Side-chain substitutions in a nanobody against a DUF3870 protein

The target is a DUF3870 domain-containing protein from Bacillota.

Target sequence: MIGLKEYSDDTVYFISYAKLPAEIPAGNLHKVVGLGLIINKETGIIEDSSCTLLTEEAKDFLKQILIGHNLHENGIEPLVEKVKRRYHGLAQKAICVALKGTYERYHAWKEENHIK

Starting nanobody, numbered sequentially along the chain: EVQLVESGGGVVQPGGSLRLSCAASGFTGRIILMYWYRQAAGIERELIASINLSGNPSYVDSVKGRFTISRDNSENTMYLQMNSLRAEDTGLYYCAARELRRRETTLYWGQGTLVTVSS

Predicted starting complex, target first:
Amino acid sequence: MIGLKEYSDDTVYFISYAKLPAEIPAGNLHKVVGLGLIINKETGIIEDSSCTLLTEEAKDFLKQILIGHNLHENGIEPLVEKVKRRYHGLAQKAICVALKGTYERYHAWKEENHIK
Amino acid sequence: EVQLVESGGGVVQPGGSLRLSCAASGFTGRIILMYWYRQAAGIERELIASINLSGNPSYVDSVKGRFTISRDNSENTMYLQMNSLRAEDTGLYYCAARELRRRETTLYWGQGTLVTVSS
């Protein structure tokens, strides 16, 4: 099988949104950035990410920061600090807020389902 | 096109050691995450270890402390050092790699190398 976008049955998807602080043109109401994570629930590894409203280069850059981070061992804060240090786009704060929100949704889901 | 070729499998006694290798070639994007999976007969393939681009490893509990994953980016090769092998480690061991190319990630699989742990 040649490579396709594929994730094992051990992965789950969570997404959260955050408001951008920047002005928007009249008639354009897009004011949020969404940041989704595909997480392996057995290991805590981020296997992939998605983000709205970014250029293809910015999305690729964020994937390089996010993919491979272990949420179970290291939590979200070291990842947020990497984004603050390395991603200097207008959406930086919104990305950090959405990233924390997505992590919080994952953590809440694990607690509700008694998953370690 | 990415190709992943595993080697180093074989037959070993309980308590023994093996070192698996996975050579990657033909990629045009960056290999940002590499994995070892194993599959025992009649069972679904299971993830056992992964290593990211920075060389940071992750393991499932059943192999932690016994197996070590490592990566040599200069040779595009990943390794799995398996120590203190048990009969339950018997199976077909697959290398997998996630390649990042322009907004897309793609998962590639090797064909596997057989590890048999028996007395």

All structures and binding changes here are computed predictions, not measurements.

Variant 1. Q: What happens when the nanobody takes Y35K in CDR1 and S58T in CDR2? A: Binding is predicted to weaken sharply. In the starting design, Y35 hydrogen-bonds to target E47, while S58 touches target I45 and hydrogen-bonds to target N70. The variant cannot be placed reliably on the target. Lysine may be a poor stand-in for the ring despite its complementary charge, but neither substitution is isolated.

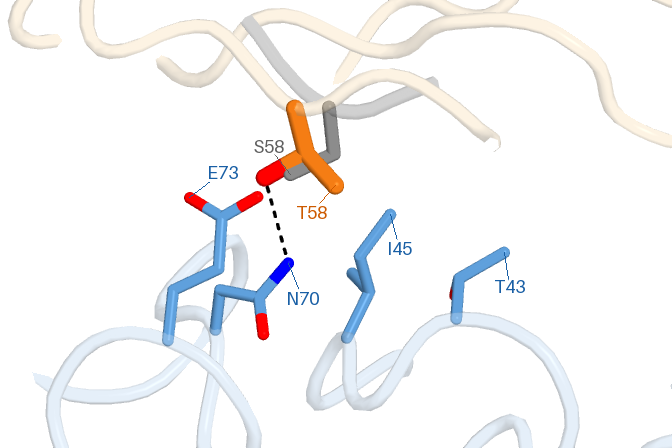
S58T beside target T43, I45, N70 and E73, with the old side chain gray, the new one orange and target residues blue. Each close-up shows one of several predicted models, with close polar atoms joined by dashes; the text goes by what most predictions agree on, which may be fewer bonds.

Variant 2. Q: How does R101L in CDR3 fare? A: It is predicted to strengthen binding, and becomes the baseline for the next comparison. Neither residue holds a steady target contact, so the benefit may be indirect, perhaps through loop shape. Elsewhere in CDR3, R103 gains contact with target K59, and Y108 with target I2.

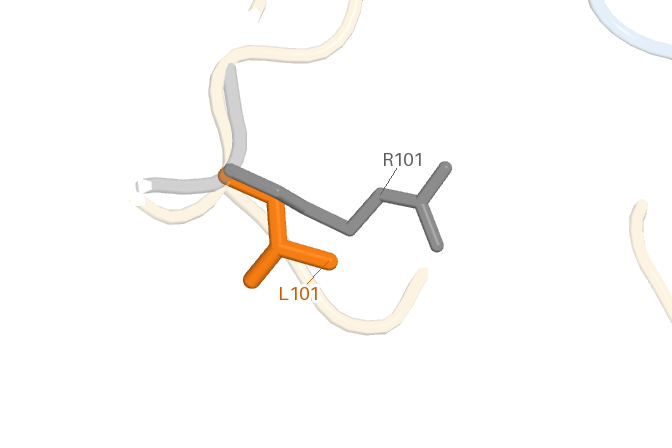
R101L, with no target residue near enough to draw.

Variant 3. Q: What does L33E do in CDR1? A: It is predicted to be strongly deleterious. L33 rests against target I67 and G68, and with glutamate no dependable binding mode emerges. Burying a charge against a nonpolar patch is probably too costly.

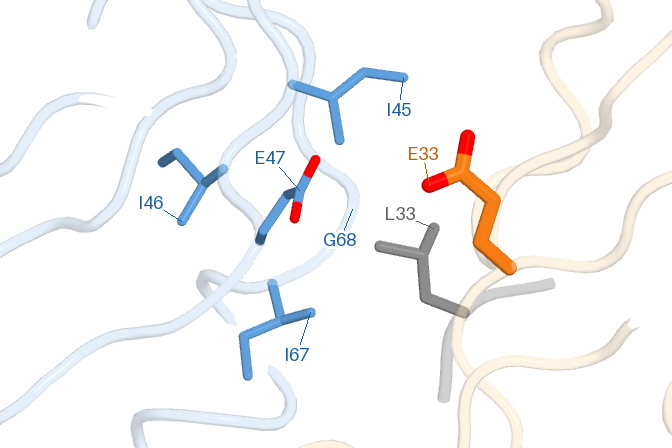
L33E with target I45, I46, E47, I67 and G68.

Variant 4. Q: What about I32A in CDR1 together with S58T? A: Predicted binding falls steeply. The baseline's I32 touches target I67, and its S58 meets target I45 and N70, but the variant's placement is uncertain. This pair alone cannot show which substitution is responsible.

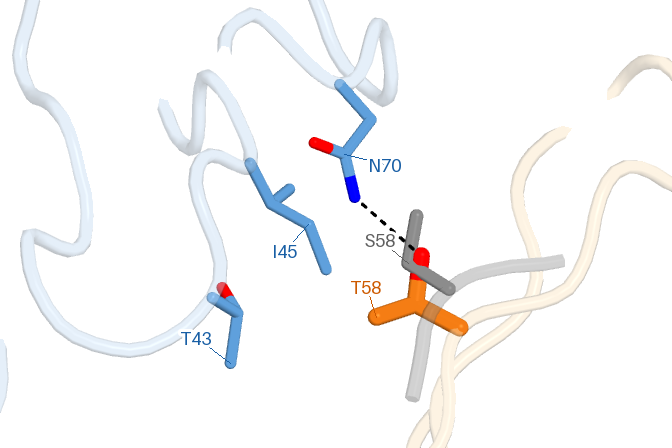
S58T with target T43, I45 and N70.

Variant 5. Q: How do L33F and S58R perform together? A: They are predicted to weaken binding greatly, leaving no reliable complex. Both enlarge residues that already touch the target, L33 at target I67 and G68, and S58 at target I45 and N70. Crowding at either site is plausible.

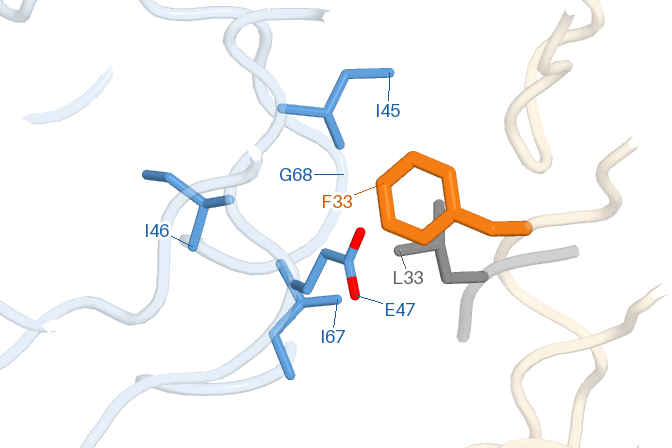
L33F with target I45, I46, E47, I67 and G68.

Variant 6. Q: And L33Y paired with N52T in CDR2? A: The pair is predicted to be highly deleterious. L33 and N52 both lie against target G68, and the variant has no convincing fit. Glycine lets neighbours approach closely, so a large ring or a branched threonine may be hard to accommodate.

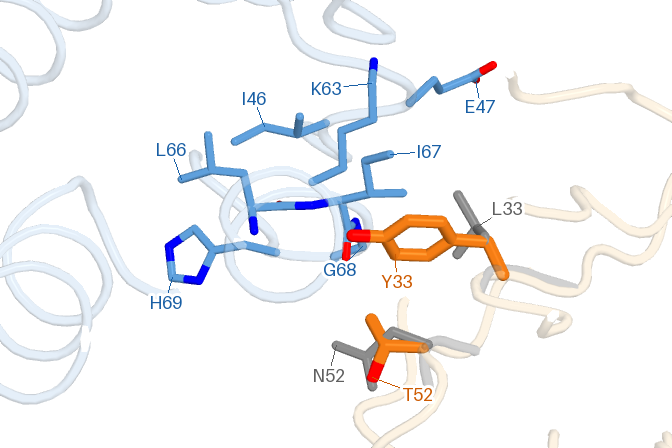
L33Y and N52T laid onto the earlier design's pose, near target residues including E47, I67 and G68.

Variant 7. Q: What does I32A do by itself? A: It is predicted to weaken binding severely. I32 leans on target I67, and trimming it leaves the nanobody without a well-defined placement. In this baseline, the larger hydrophobic side chain appears to matter, and its loss could account for variant 4.

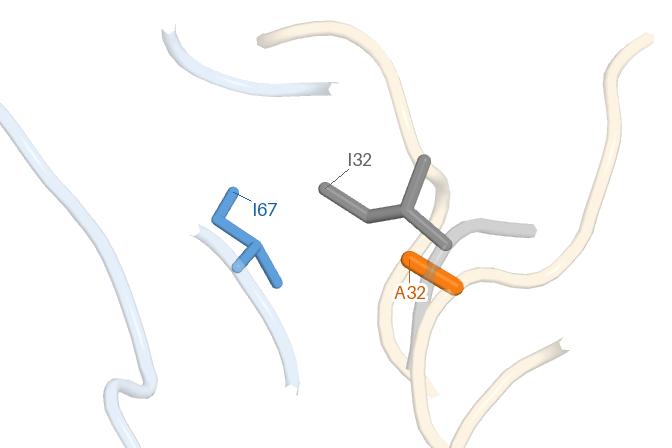
I32A beside target I67.

Variant 8. Q: What if S54D in CDR2 joins I32A and S58T? A: Modelled binding is far weaker than the baseline's. S54 has no stable target contact, while I32 and S58 reach target I67, I45 and N70. As in variant 4, no trustworthy complex forms, so the aspartate offers no evident rescue.

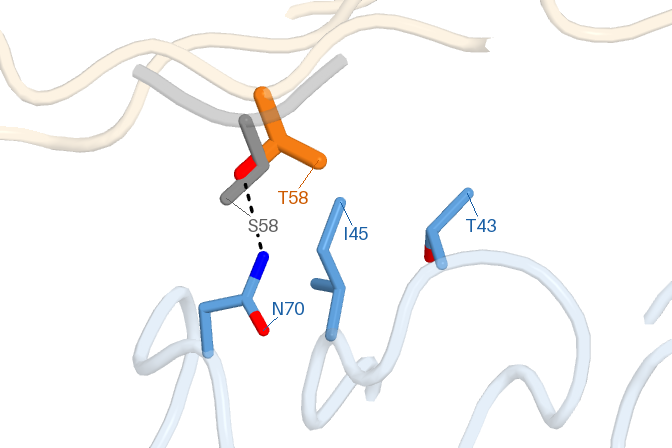
S58T near target T43, I45 and N70.

Variant 9. Q: What is the effect of L100K in CDR3? A: A large loss of binding is predicted. L100 sits against target D60, K63 and Q64 on a helix, and the lysine variant cannot be positioned with confidence. Leucine probably suits the carbon portions of these polar residues, whereas lysine brings a positive charge near target K63.

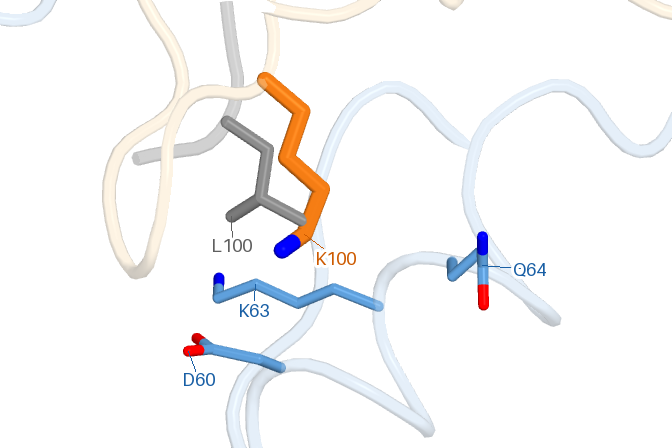
L100K with target D60, K63 and Q64.

Variant 10. Q: What comes of combining I32A and S58T with R103G in CDR3? A: The trio is predicted to strengthen binding greatly, and all three enter the baseline. A32 still touches target I67. T58 keeps serine's contacts with target I45 and N70 and adds target T43. G103 gives up arginine's salt bridge to target E56 and its packing against target E56 and K59, but retains the backbone hydrogen bond to target D60. Elsewhere, binder L33 gains target I45 and E47, binder E1 hydrogen-bonds to the backbone of target M1, and binder K64 loses a salt bridge to target E73. Only R103G separates this from variant 4, so glycine makes the difference in this background, possibly by letting the loop bend into a better fit.

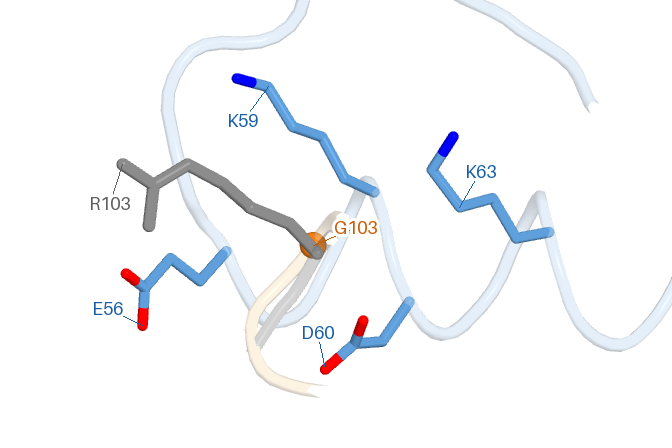
R103G with target E56, K59, D60 and K63.

Variant 11. Q: How does L33S affect this baseline? A: It is predicted to be very deleterious, with no credible bound arrangement. L33 now spans target I45, E47 and I67, and serine is probably too small and polar to fill that space.

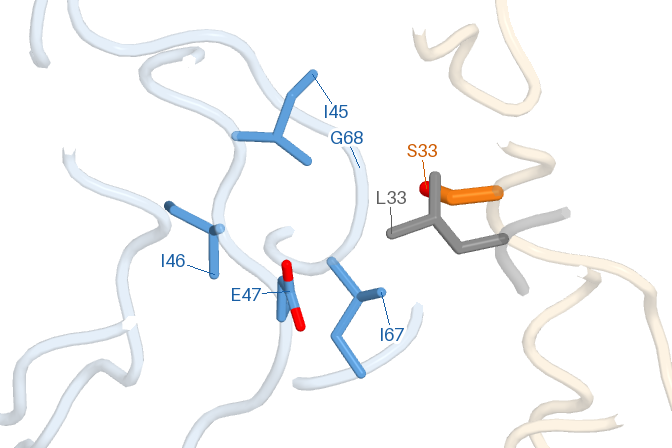
L33S with target I45, I46, E47, I67 and G68.

Variant 12. Q: What about R30I, L53N and E104R, one in each CDR? A: The set is predicted to be neutral and is not kept. I30 still touches target Q64 but lacks arginine's hydrogen bond, and position 53 has no consistent contact either way. E104 trades its salt bridge with target K5 for an arginine that only grazes target D60 and K63. Binder L107 gains a backbone hydrogen bond to target E6, while some contacts with target M1, G3 and K5 disappear. These effects may be small or may offset one another.

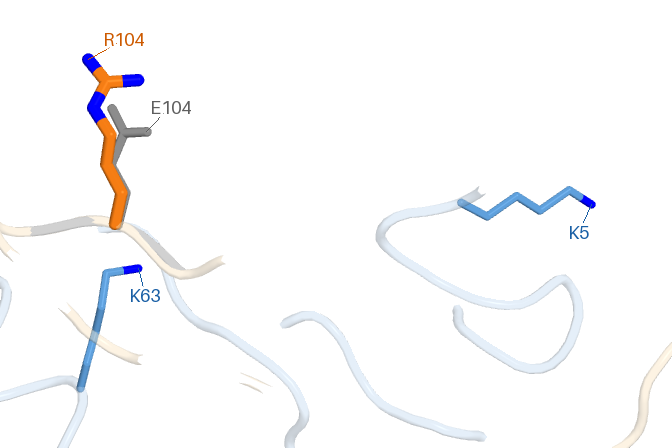
E104R with target K5 and K63.

Variant 13. Q: What do L53Y and T58V do in CDR2? A: They are predicted to be beneficial, and both are carried forward. Y53, like leucine, makes no lasting target contact. V58 stays against target T43 and I45 but loses the hydrogen bond to target N70, and binder R30 loses its bond to target Q64. Swapping a hydroxyl for a methyl may suit the nonpolar target I45, although an indirect contribution from Y53 cannot be excluded.

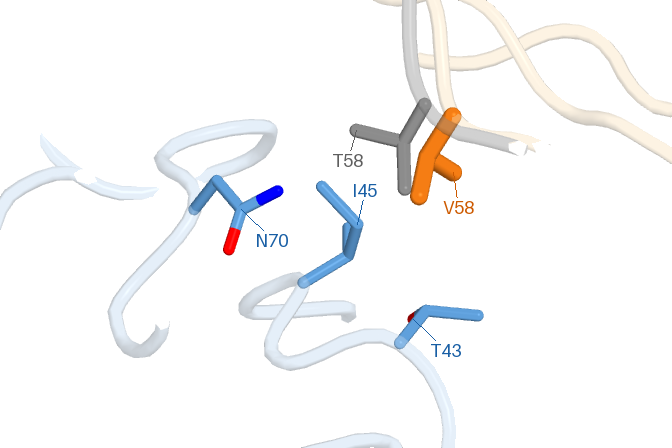
T58V with target T43, I45 and N70.

Variant 14. Q: How does the combination V58H, L101Y and G103K fare? A: Binding is predicted to weaken drastically. In the baseline, V58 covers target T43 and I45, L101 brushes target D60, and the G103 backbone hydrogen-bonds to that same aspartate. The variant's contacts are too uncertain to read. Histidine may fit poorly or the loop may miss its glycine, but the causes cannot be separated.

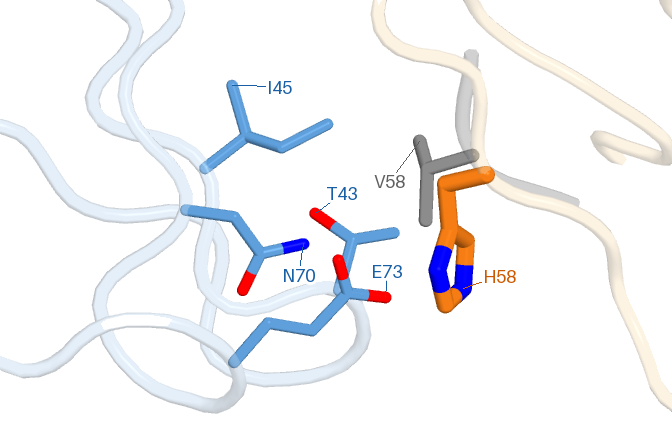
V58H with target T43, I45, N70 and E73.

Variant 15. Q: What follows from R98F and Y108K in CDR3? A: They are predicted to be strongly deleterious, and no clear binding mode remains. R98 forms a salt bridge with target E47, hydrogen-bonds to the backbone of target E6 and rests on target Y7. Y108 lies along target M1, I2 and G3. Phenylalanine cannot supply arginine's polar bonds and lysine lacks tyrosine's broad ring, so either could be responsible.

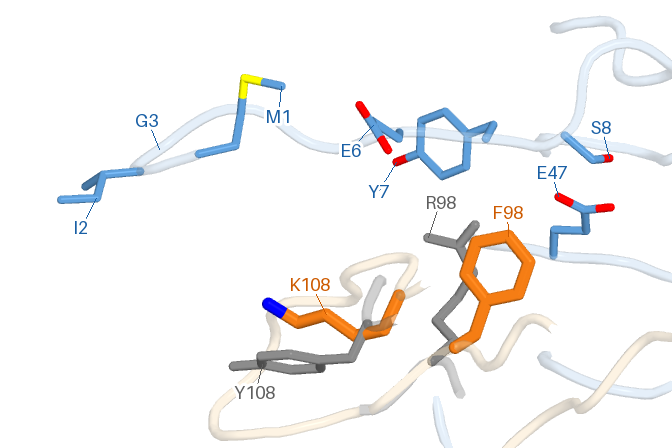
R98F and Y108K with target residues including M1, I2, G3, E6, Y7 and E47.

Variant 16. Q: What does N52Q change? A: It is predicted to weaken binding. Glutamine still touches target G68 but loses asparagine's hydrogen bond to that residue's backbone. The extra methylene likely carries the amide out of position.

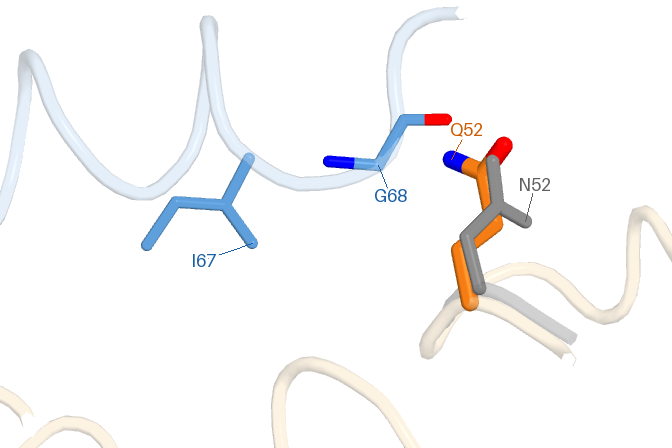
N52Q with target I67 and G68.

Variant 17. Q: What happens with V58T plus L100W and R102N in CDR3? A: Computed binding drops markedly. T58 regains the hydrogen bond to target N70, and W100 adds target D60 to leucine's contacts with target K63 and Q64. R102 lies against target E56, whereas N102 only skims target D60. Binder A32 loses target I67, and binder T105 loses its backbone bond to target K5. The interface may have shifted, though no single substitution can be blamed.

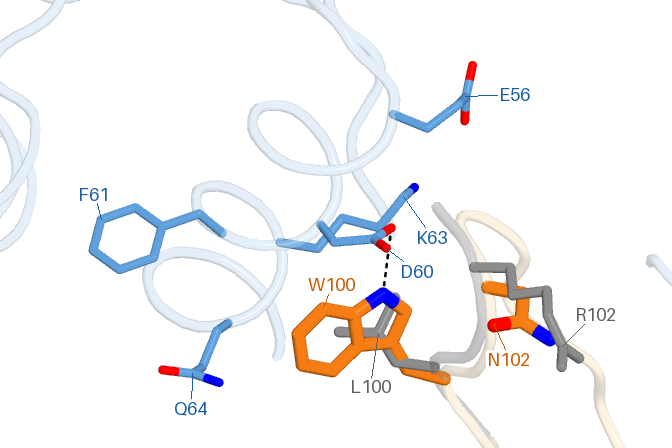
L100W and R102N with target E56, D60, F61, K63 and Q64.

Variant 18. Q: How does L107N in CDR3 compare? A: It is predicted to be neutral, so the baseline stands. Both residues touch target E6 and form a backbone-to-backbone hydrogen bond with target L4, which needs no particular side chain and may explain the tolerance. Binder E44 no longer sits near the like-charged target D9, without evident benefit.

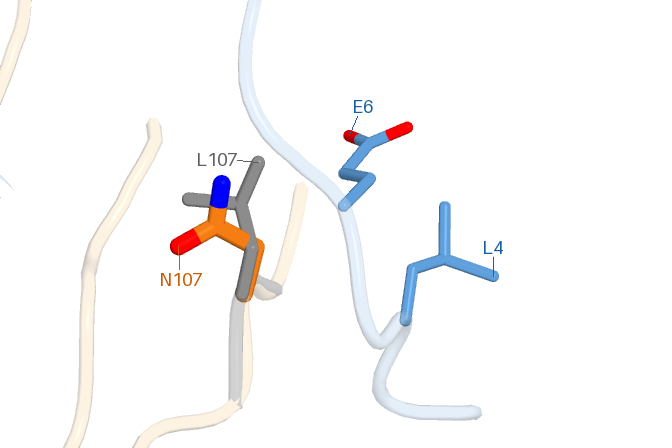
L107N with target L4 and E6.

The best design overall is variant 13, which carries I32A, L53Y, S58V, R101L and R103G and is predicted to bind far more strongly than the start.

Final sequence: EVQLVESGGGVVQPGGSLRLSCAASGFTGRIALMYWYRQAAGIERELIASINYSGNPVYVDSVKGRFTISRDNSENTMYLQMNSLRAEDTGLYYCAARELLRGETTLYWGQGTLVTVSS

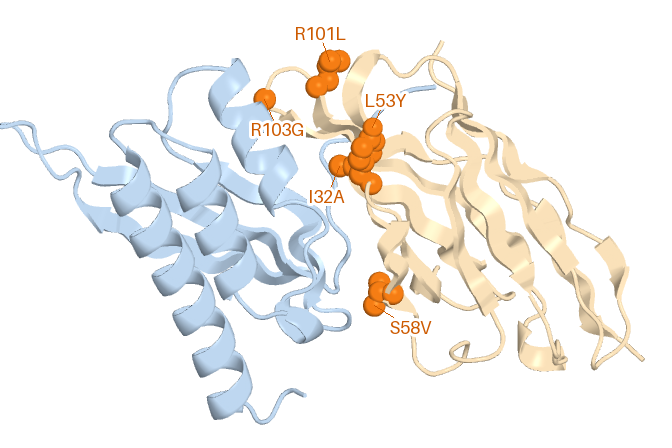
The final complex, with the target pale blue, the nanobody pale orange and side chains that differ from the start as orange spheres.

For this target, the predictions favor modestly sized aliphatic side chains around target I45 and I67: leucine at binder position 33, and valine at 58, with threonine also workable. Binder L100 suits the helix at target K63 and Q64. Among polar contacts, the best design holds target E47 with Y35 and R98, though neither is changed alone, and reaches the backbone of target G68 with N52. Binder residues 105 to 108 run along the target's N-terminal segment, partly through backbone bonds, and position 107 accepts leucine or asparagine.

Glycine is favored over arginine at binder position 103 alongside A32 and T58, even at the cost of a salt bridge, and alanine at 32 does well only with that glycine present. The predictions argue against glutamate or serine at binder position 33, lysine at 100 and glutamine at 52. Bulky residues at 33, 58 and 100 also look risky, although that evidence comes only from combined substitutions.